# A minibinder on the helical face of a Xanthomonadales globin domain

The binder covers a mostly helical surface of a globin domain-containing protein from a Xanthomonadales bacterium. Leucines line the middle of this surface, with polar and charged side chains around them.

Target sequence: MQIIQREIVRSSFAEMTPSTSALAQAFYQELFALDPGVHRLFVTDPHLQREKLLQMIGTAVDLLEDPERLKSLLQQLGRRHVGYGVRQSHYLLVGLALARSLERVLGDRCTAEVKQAWMRFCRLITRNMIAGAADLTAAA

Starting binder, 66 residues: MSDYEAAILEREGDEVEVVVLGDNFWAAVKFNVKTGEYKEAKISGVDISEEEVIQIVLEAAKEKLQ

All structures and effects described here come from computation, with none measured in an experiment.

The starting design lays a β-sheet against the helices. Binder Leu9, Val19, Leu21 and Trp26 cover a patch that includes target Leu92, Leu93 and Leu96. Binder Glu5 and Asp23 pair with target arginines, while binder Trp26 and Ser44 hydrogen-bond to target Glu103. Each mutant is made from, and compared with, the current lead, which at first is this starting design.

## The target helices from Leu96 to Arg123

V46Y makes the modelled interaction much weaker. In a binder loop, Val46 rests against target Ala112, Lys115 and Gln116. Tyrosine keeps the alanine and glutamine but loses the packing on Lys115, and binder Asp23 loses its salt bridge to target Arg120. The ring may be too bulky here, even though the neighbouring backbone gains a hydrogen bond.

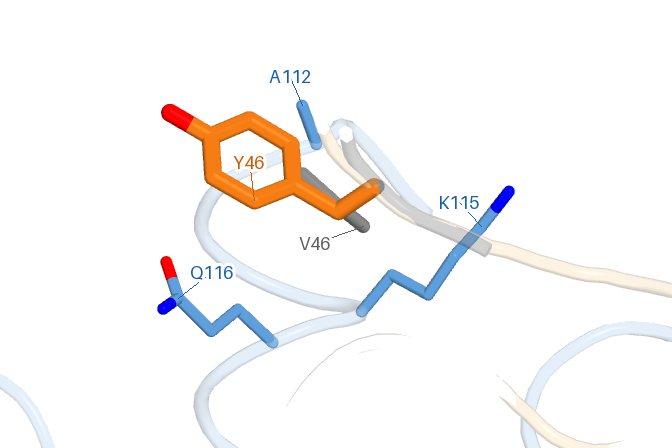
V46Y beside target Ala112, Lys115 and Gln116, with the old side chain in gray, the new one in orange and target residues in blue. In every panel, a dashed line is a polar contact in that particular model; a bond that most other predictions lack is treated as absent in the text.

With Y4Q+E17I+W26K, predicted affinity is lower. Binder positions 4 and 17 only graze the target before and after. On strand 3, Lys26 still reaches target Leu96, Arg100 and Met119, adds Ala99, and replaces the tryptophan's hydrogen bond to Glu103 with a salt bridge. A thin, flexible chain may cover this patch less well than an indole, though the mutation is not tested alone.

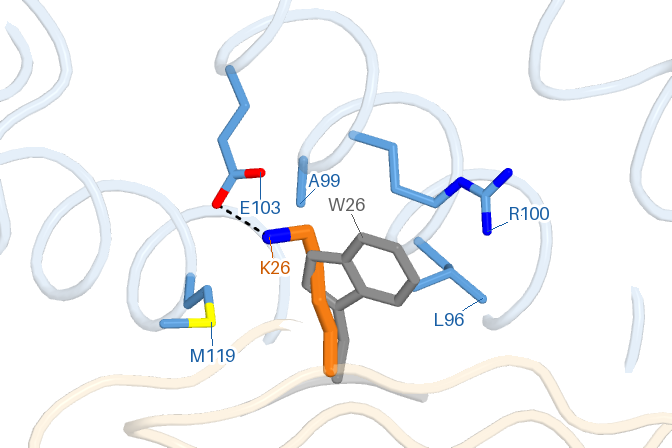
W26K with target Leu96, Ala99, Arg100, Glu103 and Met119.

I8K+D23R+F25M leaves predicted affinity about the same. Reversing the charge at binder loop position 23 removes salt bridges to target Arg120 and Arg123, while positions 8 and 25 have little contact either way. New contacts from binder Glu5 and Arg11 may compensate. The mutant is not kept.

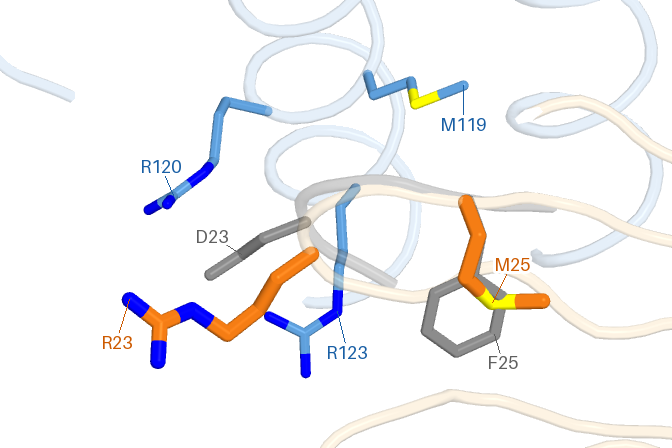
D23R and F25M near target Met119, Arg120 and Arg123.

A27Y gives a far weaker modelled interaction, and the binder cannot be placed on the target with confidence. Ala27, on strand 3, only brushes target Leu96. Its neighbours 26 and 28 are on the target side of the sheet, so it probably points into the binder, where a large ring could disrupt the fold.

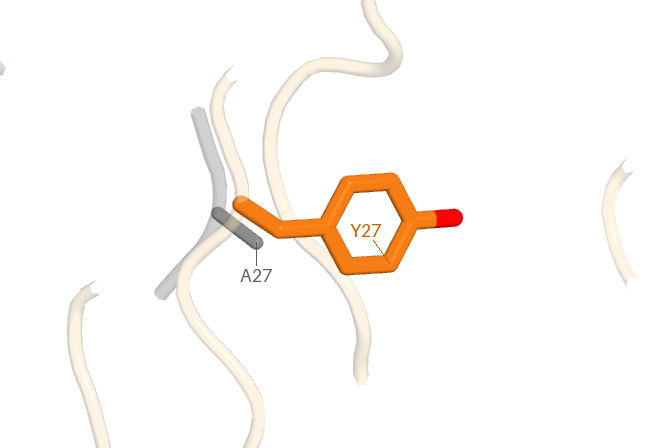
A27Y, with no target residue close enough to be drawn.

## The binder's first strands and target Ser89

For A7D+E17K+A28F, the modelled interaction gets stronger. On strand 1, Asp7 keeps the alanine's contact with target Ser89 and adds a hydrogen bond to its backbone. On strand 3, Phe28 packs against target Leu34, which the alanine hardly reached, while binder Lys17 makes no lasting contact. Both the polar anchor and the added hydrophobic cover are plausible contributors. This mutant becomes the current lead.

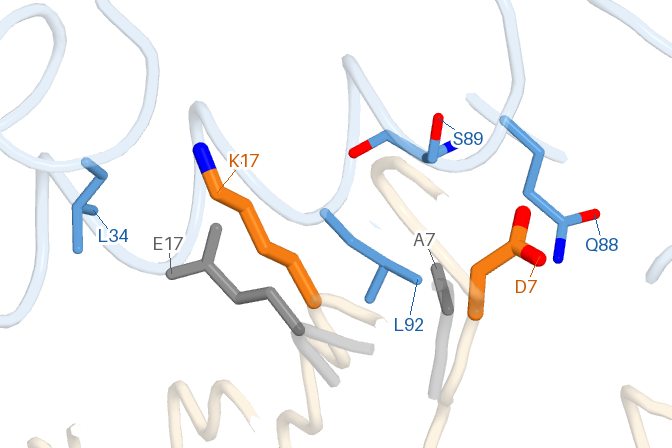
A7D and E17K with target Leu34, Gln88, Ser89 and Leu92.

Predicted affinity drops with I8T+E10D+G22A. Binder positions 8 and 22 remain marginal to the interface, and Asp10, like the glutamate before it, puts a negative charge near target Asp35. Binder Phe28 even gains contact with target Leu96, so the contacts leave the drop unexplained.

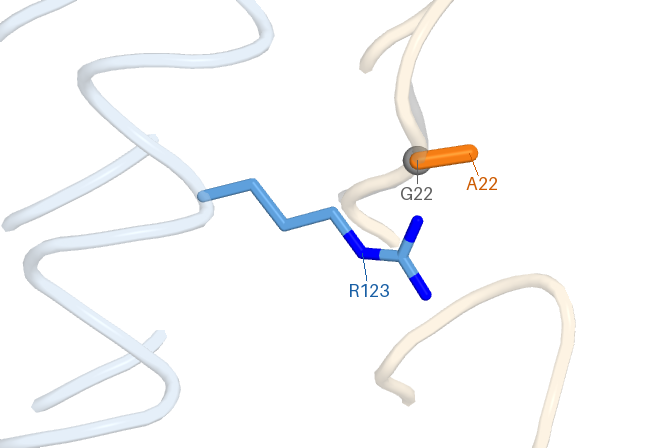
G22A near target Arg123.

I8F also weakens the modelled interaction. Both isoleucine and phenylalanine merely skim target Ser89, and binder Asp7 gains a hydrogen bond to target Gln88. The interface offers no clear cause for the loss.

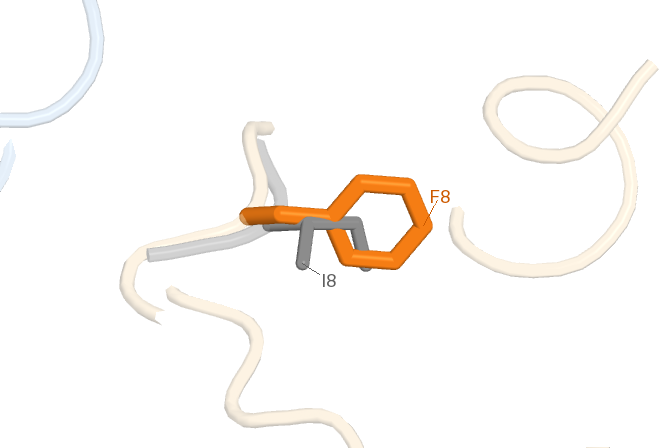
I8F, with no target residue near enough to show.

After L21A, predicted affinity is essentially unchanged. Leu21, on strand 2, lies against target Gly95, Arg123 and Thr126, and alanine gives up that packing. Other contacts with Arg123 also go, but binder Val19 and Trp26 pick up target Leu93 and Leu92, respectively, perhaps making up the difference. The current lead keeps its leucine.

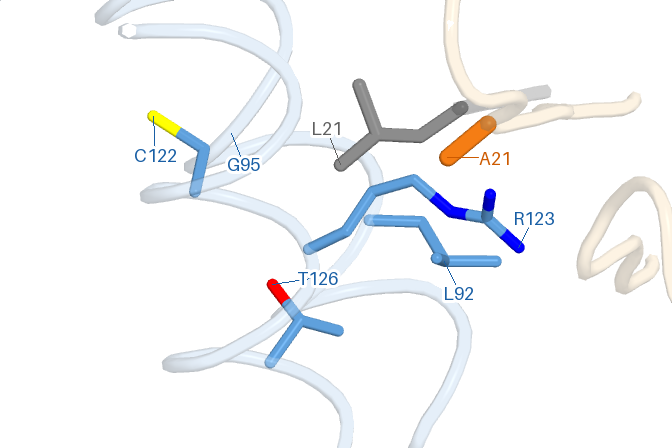
L21A with target Leu92, Gly95, Cys122, Arg123 and Thr126.

L9D+S44K+V46T lowers predicted affinity sharply and yields no reliable binding arrangement. In the current lead, binder Leu9 packs against target Ser89 and Leu93, Ser44 hydrogen-bonds to target Glu103 and Lys115, and Val46 sits on the helix carrying Lys115. A carboxylate beside a leucine and a lysine beside another lysine could each be costly, but their effects cannot be separated.

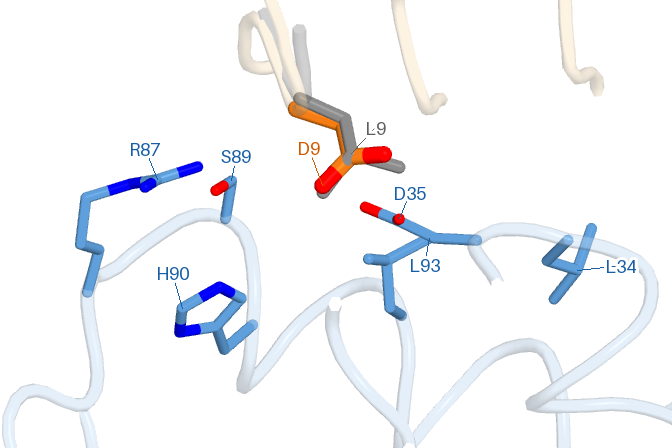
L9D among target Leu34, Asp35, Arg87, Ser89, His90 and Leu93.

The modelled interaction gets weaker with D7Y. Tyrosine still touches target Ser89 but loses the aspartate's hydrogen bond to its backbone. Extra packing from binder Val19 and Trp26 does not rescue the mutant, which suggests that the short polar link at position 7 matters.

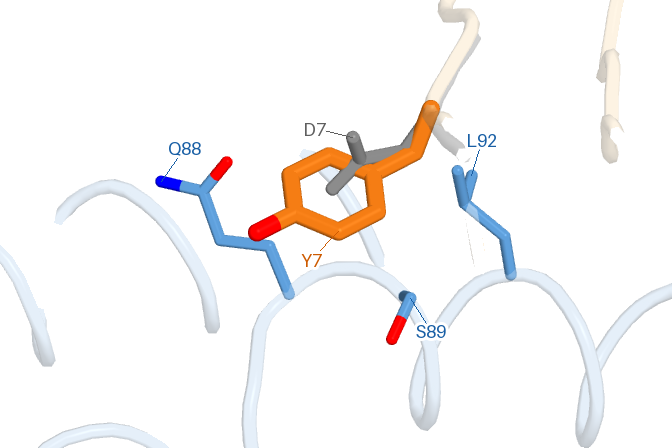
D7Y beside target Gln88, Ser89 and Leu92.

## Around target Arg123 and Gln88

F25A has lower predicted affinity. Neither side chain at this strand 3 position does more than graze target Met119, yet binder Ser2 loses its backbone hydrogen bond to target Arg123 and Glu5 loses its packing there. The phenylalanine may help indirectly by supporting the binder's shape.

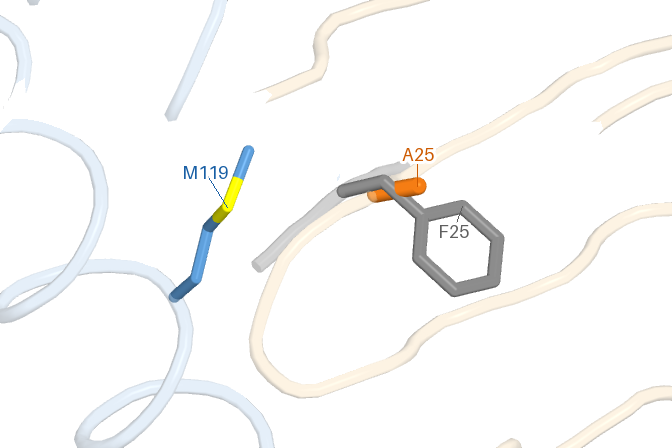
F25A near target Met119.

E5D strengthens the modelled interaction. The shorter acid on strand 1 keeps the salt bridges to target Arg123 and Arg127 and the contact with Leu92, while packing less against the arginines. With no new contact to explain the gain, one possibility is that aspartate gives up less flexibility to form the same charge pairs. The mutant takes over as the current lead.

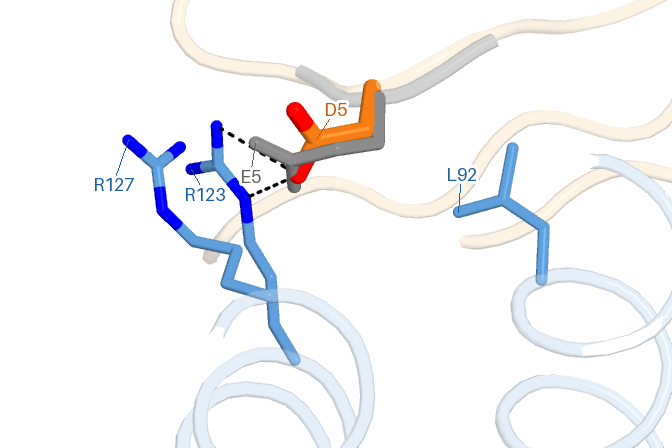
E5D with target Leu92, Arg123 and Arg127.

With D7W, predicted affinity goes down. In the current lead, Asp7 hydrogen-bonds to both target Gln88 and the Ser89 backbone. Tryptophan packs against these residues and Leu92 but forms neither bond, and binder Leu9 loses its backbone hydrogen bond to target Arg87. As with tyrosine, aromatic surface seems a poor substitute for the carboxylate.

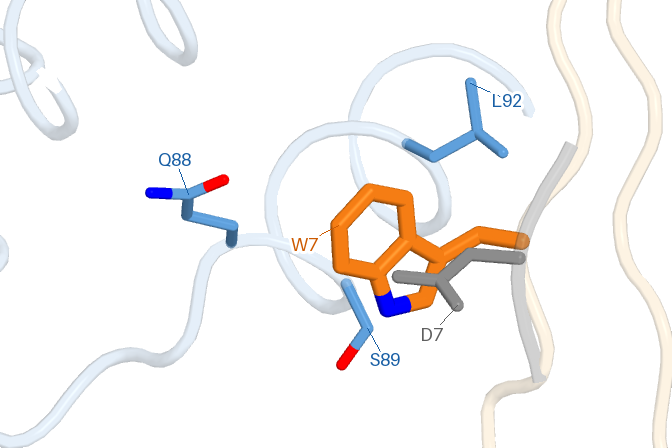
D7W against target Gln88, Ser89 and Leu92.

Y4M+F25A+A27L makes the modelled interaction far weaker. All three binder positions stay at the fringe of the interface, while Asp23 loses packing against target Arg120 and Arg123. F25A is already unfavourable alone, and a leucine at position 27 may add crowding within the binder, as suspected for tyrosine.

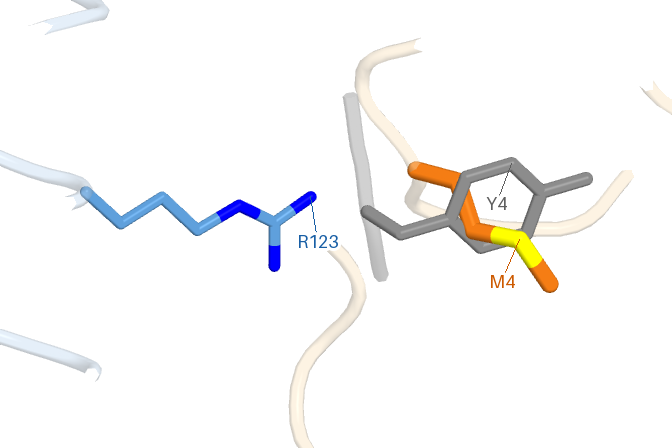
Y4M near target Arg123.

## The target's Asp35 loop and the binder's sheet

Predicted affinity is higher for E10R+G22A+G45Y. On strand 1, Arg10 turns a like-charge approach to target Asp35 into a salt bridge and also packs against Gly37. Binder Lys17, carried forward from an earlier mutant, now pairs with Asp35 too. Binder Ala22 and Tyr45 hardly meet the target, so charge reversal is the likeliest explanation, although it is not isolated. All three mutations enter the current lead.

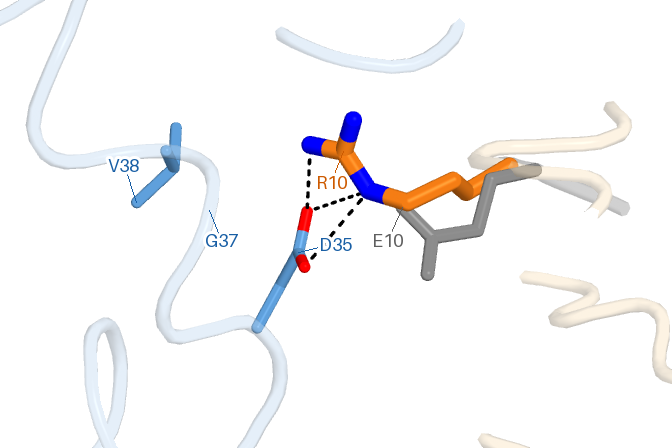
E10R with target Asp35, Gly37 and Val38.

D7W+W26R+F28L brings a large fall in predicted affinity, and the position of the binder becomes uncertain. It replaces the hydrogen-bonding Asp7 along with two central aromatics: Trp26, which spans target Leu96, Arg100, Glu103 and Met119, and Phe28, which covers target Leu34, Leu93 and Leu96. D7W is unfavourable alone, and losing both rings may compound it.

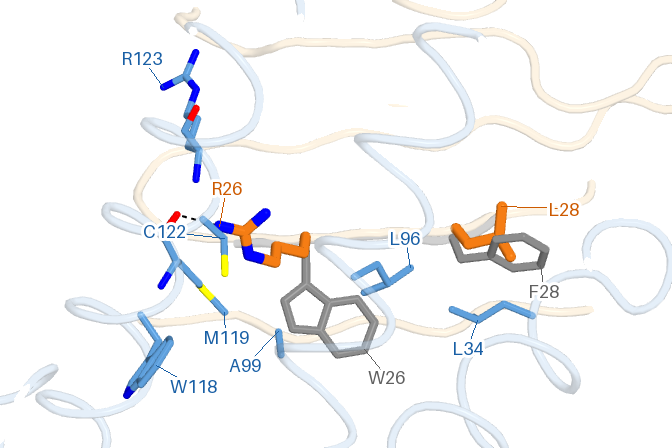
W26R and F28L with nearby target residues, including Leu34, Leu96, Ala99 and Met119.

The modelled interaction is much weaker with A27R+F28M+S44K. Binder Met28 retains target Leu34 and Leu96 but misses Leu93. On strand 4, Lys44 makes no stable contact where serine bonded to target Glu103 and Lys115. Binder Arg27 scarcely reaches the target and is another large side chain at a position that may lack room. Any of the three could contribute.

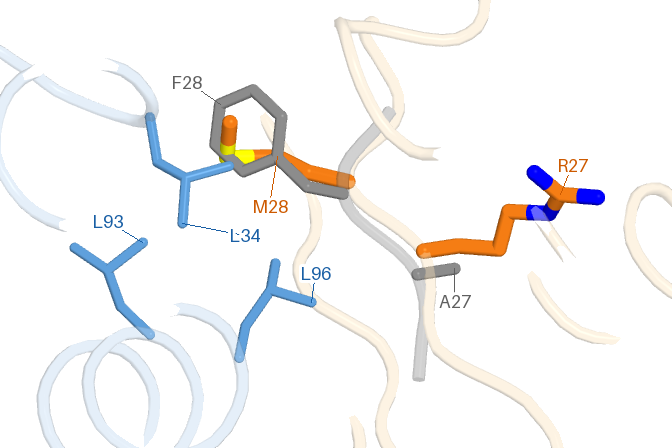
F28M and A27R near target Leu34, Leu93 and Leu96.

I48L makes no appreciable difference to predicted affinity. This binder loop position has no persistent target contact with either isomer, and only some contacts of binder Leu21 and Asp23 shift. The current lead stays as it is.

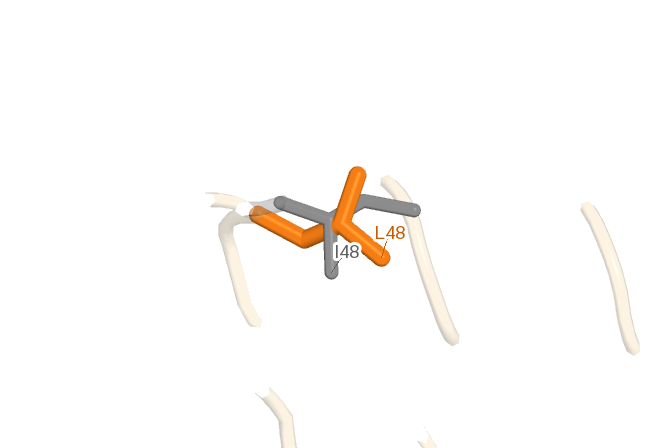
I48L, with no target residue within drawing range.

A6M+D7Y+R10H lowers predicted affinity greatly. Binder Met6 remains peripheral, Tyr7 loses the hydrogen bonds to target Gln88 and Ser89, and His10, shorter than arginine and mostly neutral, does not hold target Asp35. Binder Lys17 loses its salt bridge to Asp35 as well. Strand 1 thus gives up two polar anchors together, which probably accounts for the size of the loss.

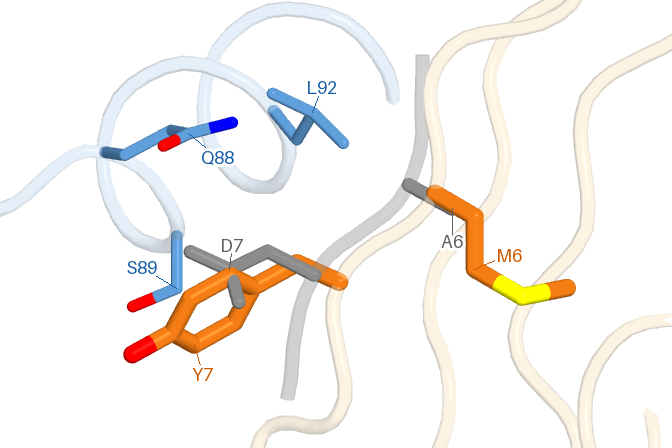
D7Y and A6M beside target Gln88, Ser89 and Leu92.

## The whole interface

The best design carries E5D+A7D+E10R+E17K+G22A+A28F+G45Y. Its predicted affinity is far higher than that of the starting design, and its interface is modelled with confidence.

Final binder: MSDYDADILRREGDEVKVVVLADNFWAFVKFNVKTGEYKEAKISYVDISEEEVIQIVLEAAKEKLQ

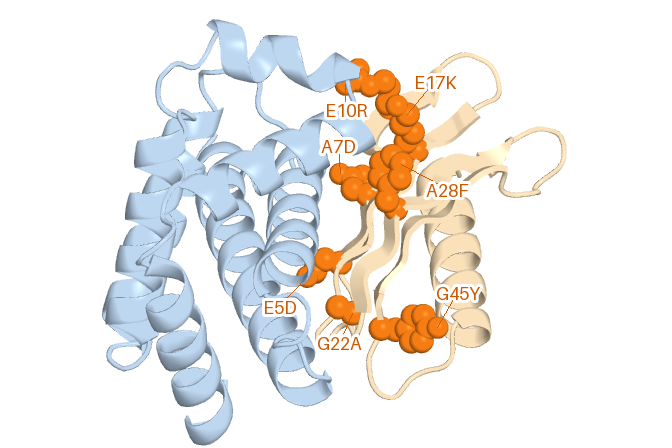
The final complex, with the target in pale blue, the binder in pale orange and side chains that differ from the start as orange spheres.

The predictions favor a hydrophobic centre with a charge-matched rim. Binder Leu9, Val19, Leu21, Trp26 and Phe28 cover target Leu34, Leu92, Leu93 and Leu96, and Trp26 also hydrogen-bonds to target Glu103. Aromatics at 26 and 28 appear preferable, although that evidence comes from combined mutants. Position 21 tolerates alanine.

At the rim, single mutants support aspartate at binder position 5, facing target Arg123 and Arg127, and at position 7, bonding to target Gln88 and Ser89. Target Asp35 appears to want positive partners, supplied by binder Arg10 and Lys17. Compact side chains seem to suit the far edge, where binder Ser44 bonds to target Glu103 and Lys115, and Val46 packs against Lys115 and Gln116. Binder Asp23 pairs with target Arg123 but appears replaceable.

The predictions argue against aromatics at binder positions 7 and 8, tyrosine at 46 and alanine at 25. Combined mutants also caution against an acid at 9 or 10 and lysine at 44. Position 27 is best left small: despite its minimal contact with the target, every mutant that enlarges it has much lower predicted affinity.